Scientist: The target is a flagellar FlbD family protein from Actinomycetota: MILLTRLNGSELGLNPDLIERVESTPDTVIALIDGTKYVVSEPTTEVIARVIEFRARVIAAAQRHNDRIIADPAPLHLVTDRHGVAAPGTQEY

The starting minibinder is: SRRERERTARRILRRARRVLGGEASAAELRAALEELQRHFRQQLREGLEELERSERDPAYAIRMYMLNRELVRAFRRIRRALARQ

The two are predicted to dock like this:
């Protein structure tokens, strides 16, 4: 989730993967994949920077989690337990 | 709760994958698309609460991030499948 500010001053917690487009017209408009739009006070460059930072944090956190549980990267088809992430073929229930 | 949100997301993803993987009717594809849209709208309504949960529980945040990416991919595929009908 990233935190943005609507023009009325209210806060918006947004999943950046829902974003289809970020436009400047002249306000920053965030168009979501379902057609919903938000007008935010942050400039487009700040929105993009927050999306990049969020994705970088997730990748880093996933790598730390993966390193703690899978010391040797052996891509096996394993069932996920409470401590680990199975190799390729992970079943999402 | 966090577990209920995860379980709901996984159930919706499983349905979306089933309709994409089979000979689903236009009505089934449309119903799955509408379920995904309702899910995304609910997630936005609760976005500040979800942000707070993610800050308290990084492991939950990673799991939900991965699920949300798959839900968005499924949404786009269903939308494309409906556009061809």
């Amino acid at each position: 989730m990233i935190l943005l500010t609507r023009l009325n001053g209210s806060e918006l917690g947004l999943n950046p993967d829902l974003i289809e487009r970020v436009e400047s017209t002249p306000d920053t408009v965030i168009a979501l994949i379902d057609g919903t739009k938000y007008v935010v006070s942050e400039p487009t460059t700040e929105v993009i920077a927050r999306v990049i930072e969020f994705r970088a944090r997730v990748i880093a956190a996933a790598q730390r989690h993966n390193d703690r549980i899978i010391a040797d990267p052996a891509p096996l088809h394993l069932v996920t337990d409470r401590h680990g992430v199975a190799a390729p073929g992970t079943q999402e229930y | 709760s966090r577990r209920e949100r995860e379980r709901t997301a996984r159930r919706i993803l499983r349905r979306a994958r089933r309709v994409l993987g089979g000979e689903a009717s236009a009505a089934e594809l449309r119903a799955a698309l509408e379920e995904l849209q309702r899910h995304f709208r609910q997630q936005l309504r609760e976005g500040l609460e979800e942000l707070e949960r993610s800050e308290r529980d990084p492991a939950y945040a990673i799991r939900m991030y991965m699920l949300n990416r798959e839900l968005v991919r499924a949404f786009r595929r269903i939308r494309r499948a409906l556009a061809r009908q």

All the structures and effects we discuss are computed predictions, not measurements, and real binding may differ.

Is the variant with arginine in place of the binder's Leu67 a predicted upgrade or downgrade?

Colleague: Neither; a sideways move. This position in the third helix makes no lasting contact with the target as leucine or arginine, so the added charge has no apparent partner there.

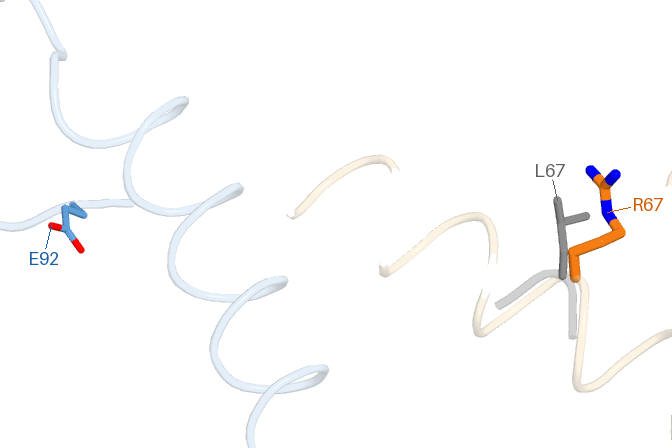
Arginine in place of Leu67, with target Glu92; close-ups show the old side chain in gray, the new in orange and target residues in blue. The close-ups each come from a single predicted structure, whose polar contacts are dashed; a bond that most other predictions lack is treated as absent in the text.

Scientist: With tyrosine in place of Gly47, is the binder predicted to be stronger?

Colleague: No, much weaker. Gly47, in the second helix, just grazes the target's Met1 and Gly13. The tyrosine variant has no reliable docked position, which suggests that a large ring leaves the surfaces unable to meet as before.

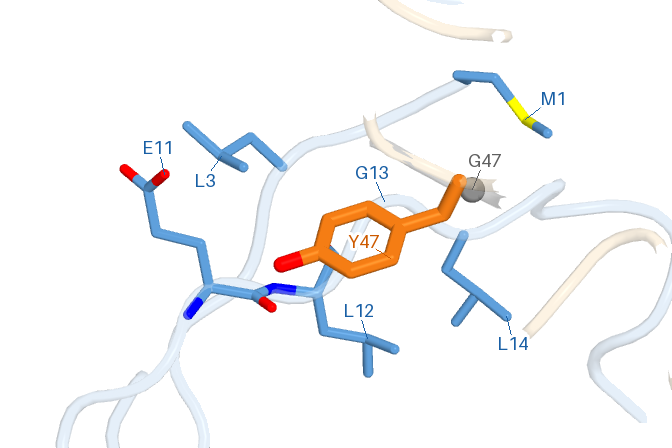
Tyrosine in place of Gly47, overlaid on the earlier pose, with target Met1, Leu3, Glu11 and Gly13.

Scientist: Does glutamate in place of Tyr65 reduce the predicted affinity?

Colleague: No, it leaves it about as is. In the third helix, Tyr65 rests against the target's Phe54 and Val58. The pose shifts, and glutamate keeps those contacts while hydrogen-bonding to the backbone of target Met1. It also comes near the target's negatively charged Asp17, so attraction and repulsion may cancel.

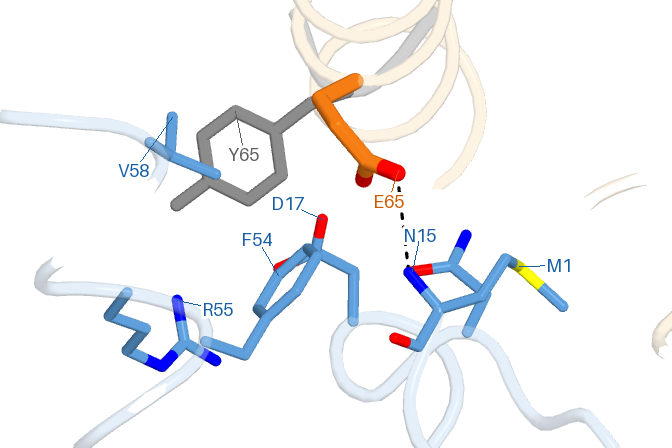
Glutamate in place of Tyr65, with target Met1, Asp17, Phe54 and Val58.

Scientist: Would glutamate in place of Phe40 leave predicted binding unaffected?

Colleague: No, binding would drop. Phe40, in the second helix, lies against the target's Leu18 and Ile33, and with glutamate the docking becomes uncertain. A charged group is probably a poor substitute for a ring on that hydrophobic patch.

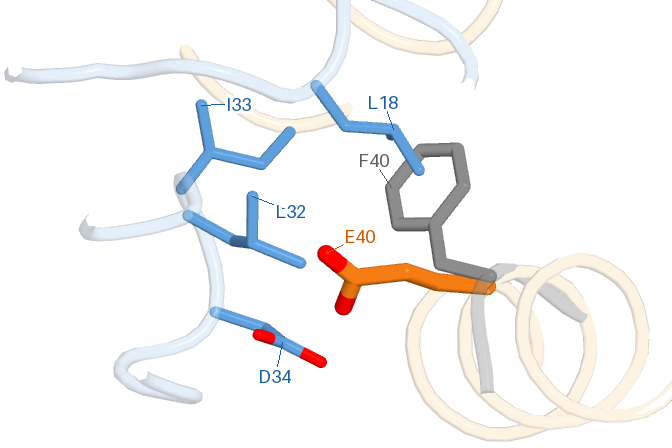
Glutamate in place of Phe40, overlaid on the earlier pose, with target Leu18 and Ile33.

Scientist: Is glutamine in place of Arg10 an expected upgrade or downgrade?

Colleague: Neither. From the first helix, Arg10 only brushes Glu92 and Tyr93 at the target's tail. Glutamine makes no persistent contact, but there seems to be little to lose.

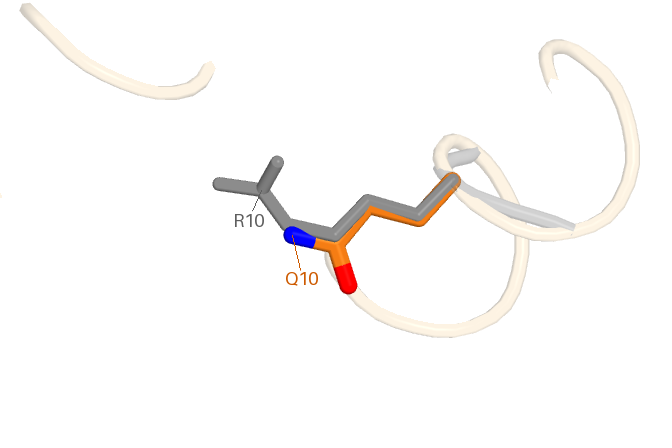
Glutamine in place of Arg10, with the old binder overlaid on the new pose and no target residue close enough to draw.

Scientist: Does glutamine in place of Ser54 make a stronger binder in the predictions?

Colleague: Yes, stronger. The short serine in the second helix has no regular partner on the target. Glutamine hydrogen-bonds to the backbone of target Met1, so its extra reach likely explains the gain. This variant becomes the running best.

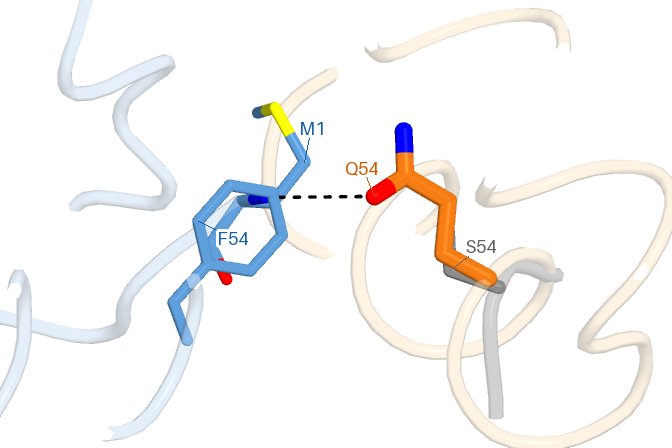
Glutamine in place of Ser54, with the old binder overlaid on the new pose, and target Met1 and Phe54.

Scientist: Building on that, does lysine in place of Leu51 lower the computed affinity?

Colleague: No, it stays about level. Leu51, in the second helix, sits against the target's Met1 and Leu3. Lysine touches both, and Ile2 too, presumably using its hydrocarbon stem much as leucine does. The running best keeps leucine.

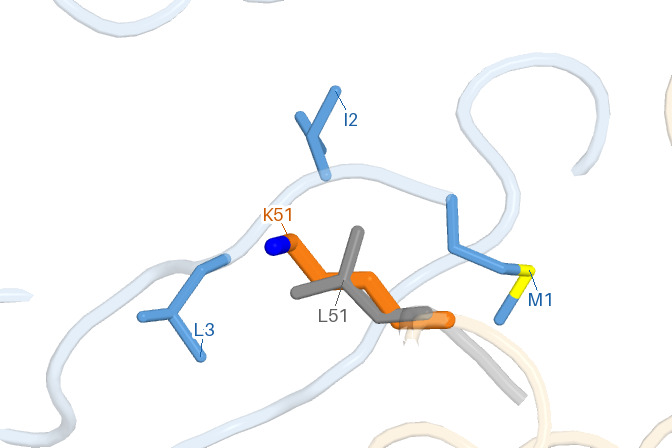
Lysine in place of Leu51, with target Met1, Ile2 and Leu3.

Scientist: Is it true that valine in place of Ile62 would leave modelled binding unaffected?

Colleague: No, binding would rise. From the third helix, Ile62 meets the target's helical Ala61, Ala62 and His65. Valine keeps the alanines and trades His65 for target Ile69. Being smaller, it may settle more closely against that surface, though the contacts don't establish why. Val62 joins Gln54 in the running best.

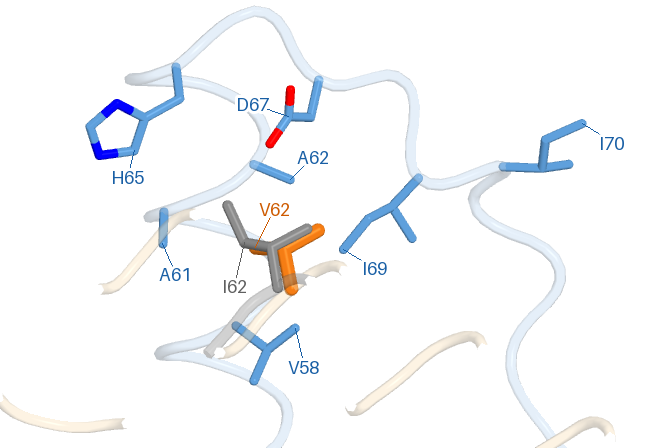
Valine in place of Ile62, with target Ala61, Ala62, His65 and Ile69.

Scientist: Is the variant with phenylalanine in place of Leu48 a predicted upgrade or downgrade?

Colleague: A large downgrade. Leu48, in the second helix, leans on Glu11 in a target strand, whereas phenylalanine meets target Leu3. The binder's Gln43 also loses its hydrogen bond to target Asn15, and its Leu44 parts from target Leu18 and Leu32. The ring seems to disturb the fit along the helix.

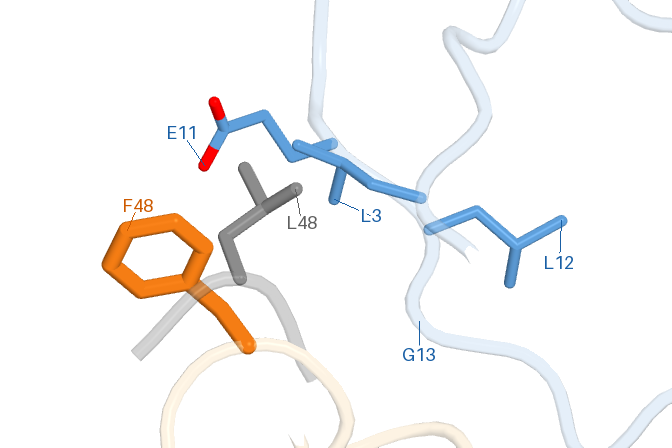
Phenylalanine in place of Leu48, with target Leu3, Glu11, Leu12 and Gly13.

Scientist: Is the binder expected to be stronger with phenylalanine in place of Leu51?

Colleague: No, it binds about as well. Both side chains cover the target's Met1, Ile2 and Leu3, although the binder's Phe40 loses touch with target Ile33. Taken with the lysine variant, this suggests a position that accepts quite different shapes.

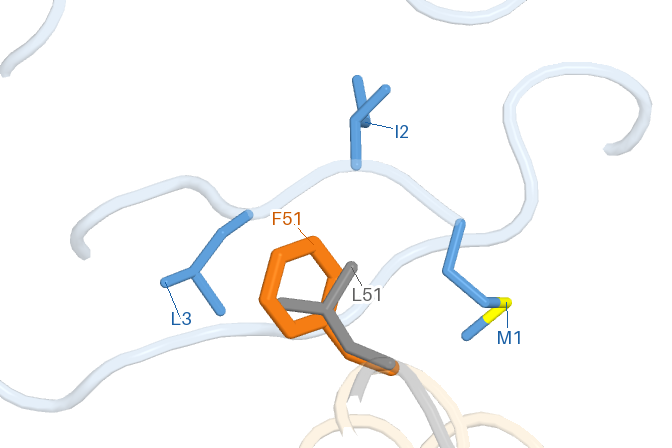
Phenylalanine in place of Leu51, with target Met1, Ile2 and Leu3.

Scientist: Does glutamine in place of Leu44 reduce the predicted affinity?

Colleague: No, it raises it. Leu44, in the second helix, nestles against the target's Leu18, Leu32 and Tyr38. Glutamine lies against target Leu14 and Leu18 and hydrogen-bonds to the backbone of Gly13 and Asn15. The site looks hydrophobic, but its backbone offers polar partners that leucine's side chain cannot use, which may explain the gain.

Elsewhere, the binder's Arg41 forms a salt bridge with target Asp34, and its Tyr65 and Asn68 meet target Asp17, with Asn68 leaving target Asn15. Gln44 enters the running best.

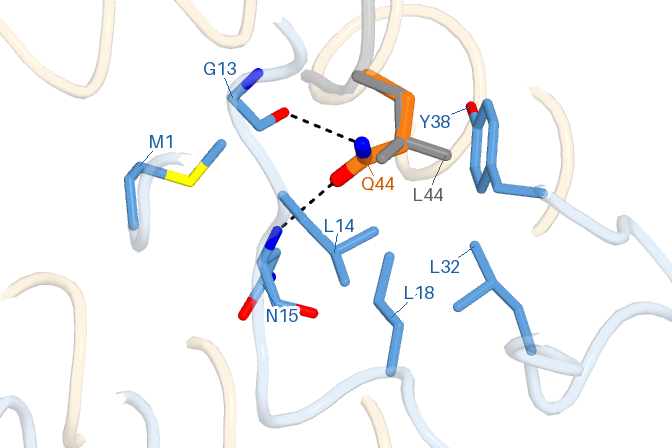
Glutamine in place of Leu44, with target Gly13, Leu14, Asn15, Leu18, Leu32 and Tyr38.

Scientist: Would tyrosine in place of Asn68 leave expected binding unaffected?

Colleague: Yes, essentially unaffected. This third-helix position exchanges the target's Asp17 for Leu18. The binder's Gln43 gains contact with target Asn15, while its Val72 loses target Asp17. It looks like an even trade, and asparagine stays.

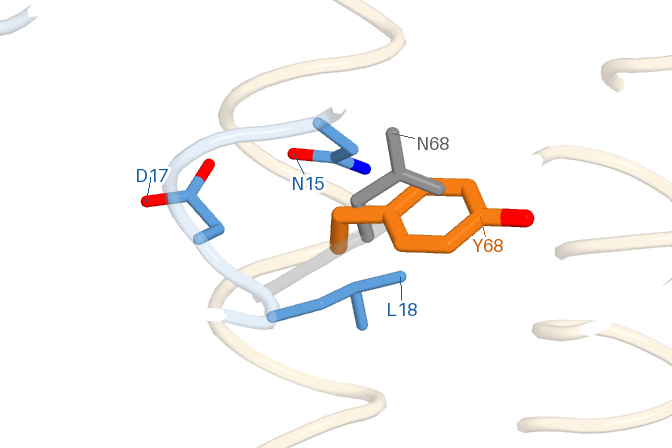
Tyrosine in place of Asn68, with target Asn15, Asp17 and Leu18.

Scientist: On the present running best, is tyrosine in place of Gly47 a predicted upgrade or downgrade?

Colleague: A large downgrade. Where glycine skims the target's Met1 and Gly13, tyrosine presses against them, reaches Leu3 and hydrogen-bonds to Glu11. The binder's Arg79 also gains a salt bridge with target Glu20. But the binder loses Gln44's bond to the target's Gly13 backbone, Leu48's contact with target Glu11 and Gln54's packing against target Met1. The ring apparently makes its contacts at its neighbours' expense.

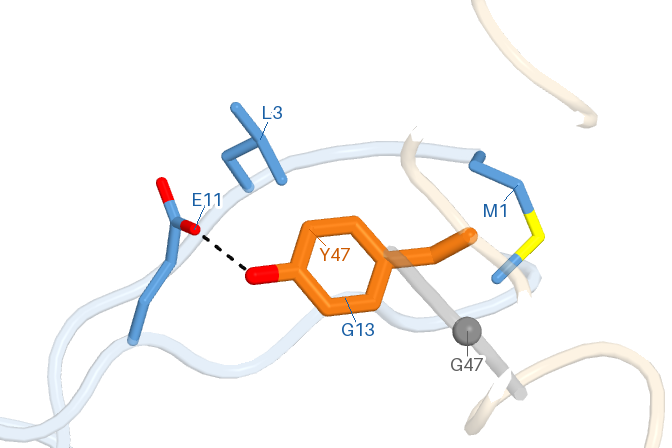
Tyrosine in place of Gly47, with target Met1, Leu3, Glu11 and Gly13.

Scientist: Does leucine in place of Val72 give a stronger binder in the predictions?

Colleague: No, a weaker one. Both touch the target's Asp17 and Ile33 from the third helix. The binder's Gln44 gains target Leu32, but its Asn68 loses target Asp17, its Phe75 loses target Asp34, and its Arg79 no longer bonds to the target's Ile33 backbone. The longer side chain may hold this helix away.

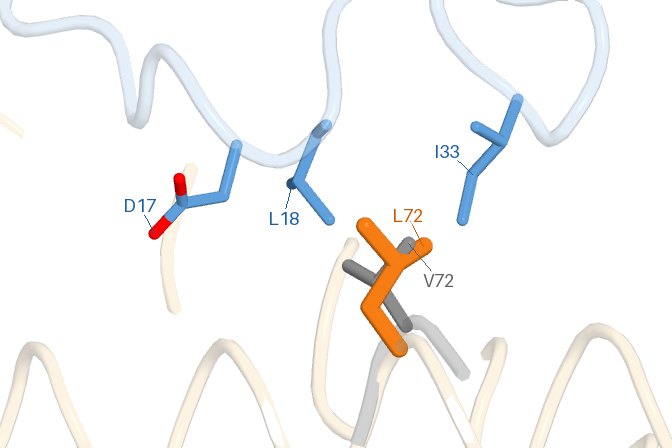
Leucine in place of Val72, with target Asp17, Leu18 and Ile33.

Scientist: Does aspartate in place of Leu48 reduce the modelled affinity?

Colleague: Yes, sharply. Leucine lies across the target's Glu11 and Leu12. Aspartate hydrogen-bonds to the backbone of target Gly13, but gives up that packing and puts its negative charge beside Glu11, which probably outweighs the bond. The binder's Val62 also loses target Val58.

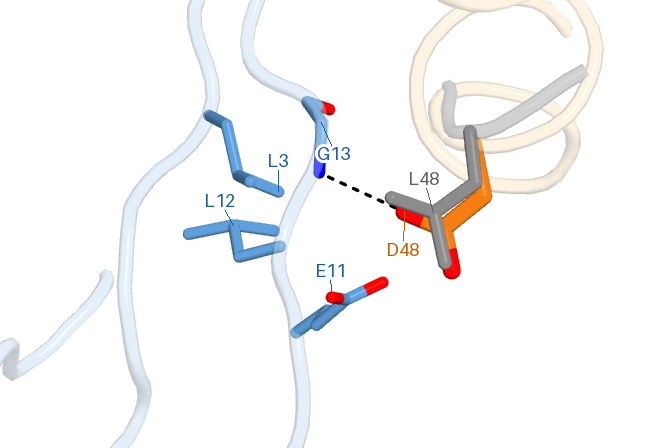
Aspartate in place of Leu48, with target Leu3, Glu11, Leu12 and Gly13.

Scientist: Is it true that alanine in place of Arg80 would leave predicted binding unaffected?

Colleague: Yes, essentially. Neither residue, late in the third helix, holds on to the target. The binder's Val62 slips from target Val58 here too, without evident cost.

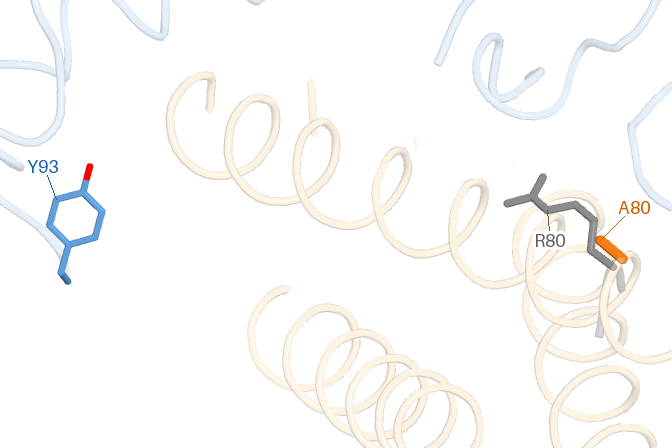
Alanine in place of Arg80, with target Tyr93.

Scientist: Is methionine in place of Val72 an expected upgrade or downgrade?

Colleague: A downgrade. Methionine keeps the target's Ile33 but not Asp17. The binder's Leu51 gains target Ile2, yet its Tyr65 and Asn68 both leave target Asp17, and its Phe75 leaves target Asp34. As with leucine, extra length seems to unsettle the third helix's contacts.

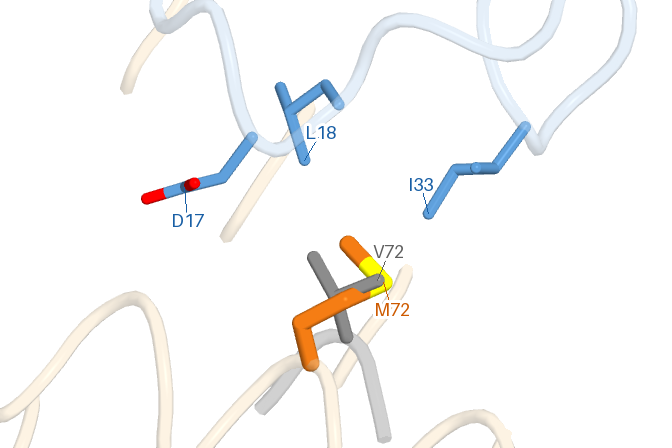
Methionine in place of Val72, with target Asp17, Leu18 and Ile33.

Scientist: With glutamate in place of Arg73, is the binder predicted to be stronger?

Colleague: No, it binds about as well. This third-helix position has no consistent target partner with either residue, which is probably why reversing the charge matters so little.

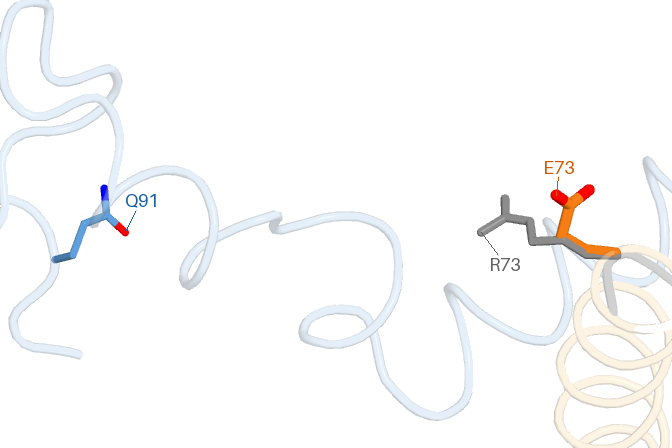
Glutamate in place of Arg73, with target Gln91.

Scientist: Does proline in place of Phe40 reduce the computed affinity?

Colleague: Yes, greatly. Phenylalanine spans the target's Leu18 and Ile33, while proline touches only Leu18. The binder's Arg79 gains a salt bridge with target Glu20, but its Gln44, Val62 and Val72 lose target Leu18, Val58 and Asp17, respectively. Like glutamate, proline removes a broad hydrophobic face, and it may also distort the second helix.

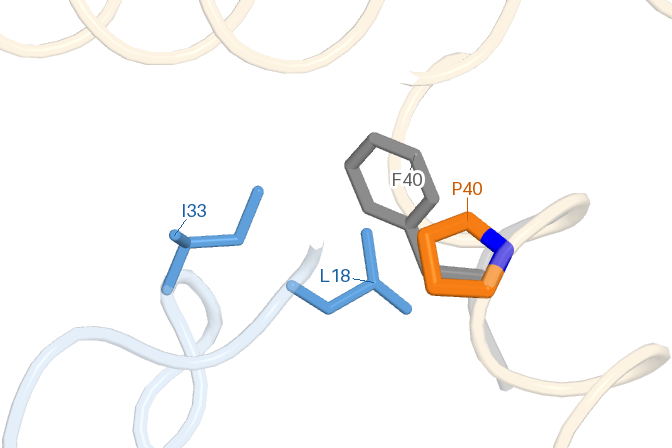
Proline in place of Phe40, with target Leu18 and Ile33.

Scientist: Which design comes out best overall?

Colleague: The one carrying glutamine in place of Leu44, glutamine in place of Ser54 and valine in place of Ile62. It is predicted to bind far better than the start, with a confidently modelled interface. Its sequence is: SRRERERTARRILRRARRVLGGEASAAELRAALEELQRHFRQQQREGLEELERQERDPAYAVRMYMLNRELVRAFRRIRRALARQ

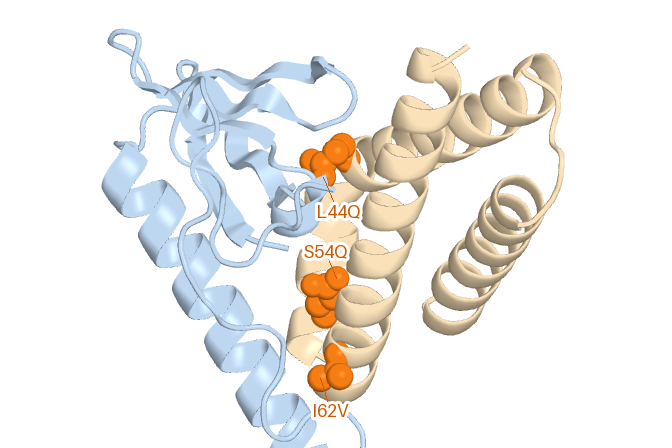
The final complex, with the target in pale blue, the binder in pale orange and the side chains that differ from the start as orange spheres.

Scientist: So what does this target want from a binder?

Colleague: The predictions favor close packing by the second and third helices, with polar side chains where they can reach the target's backbone. In the second helix, that means a broad hydrophobic Phe40 over target Leu18 and Ile33, and Leu48 across target Glu11 and Leu12. The amide of Gln44 bonds to the backbone of target Gly13 and Asn15, and that of Gln54 to target Met1. Gly47 appears to leave the room they need.

In the third helix, compact valines are favored at binder position 62, against target Val58, Ala61 and Ala62, and at position 72, against target Asp17 and Ile33. The binder's Arg41, Gln43, Glu50, Phe75 and Arg79 also contact the target, but no swap tests them. Binder positions 51, 65 and 68 touch the target yet tolerate the swaps tried, as do the peripheral positions 10, 67, 73 and 80.

The predictions argue against an aromatic ring at binder position 47 or 48, a negative charge at 40 or 48, proline at 40, and longer side chains at 72. They favor new contacts that leave the neighbouring fit largely intact.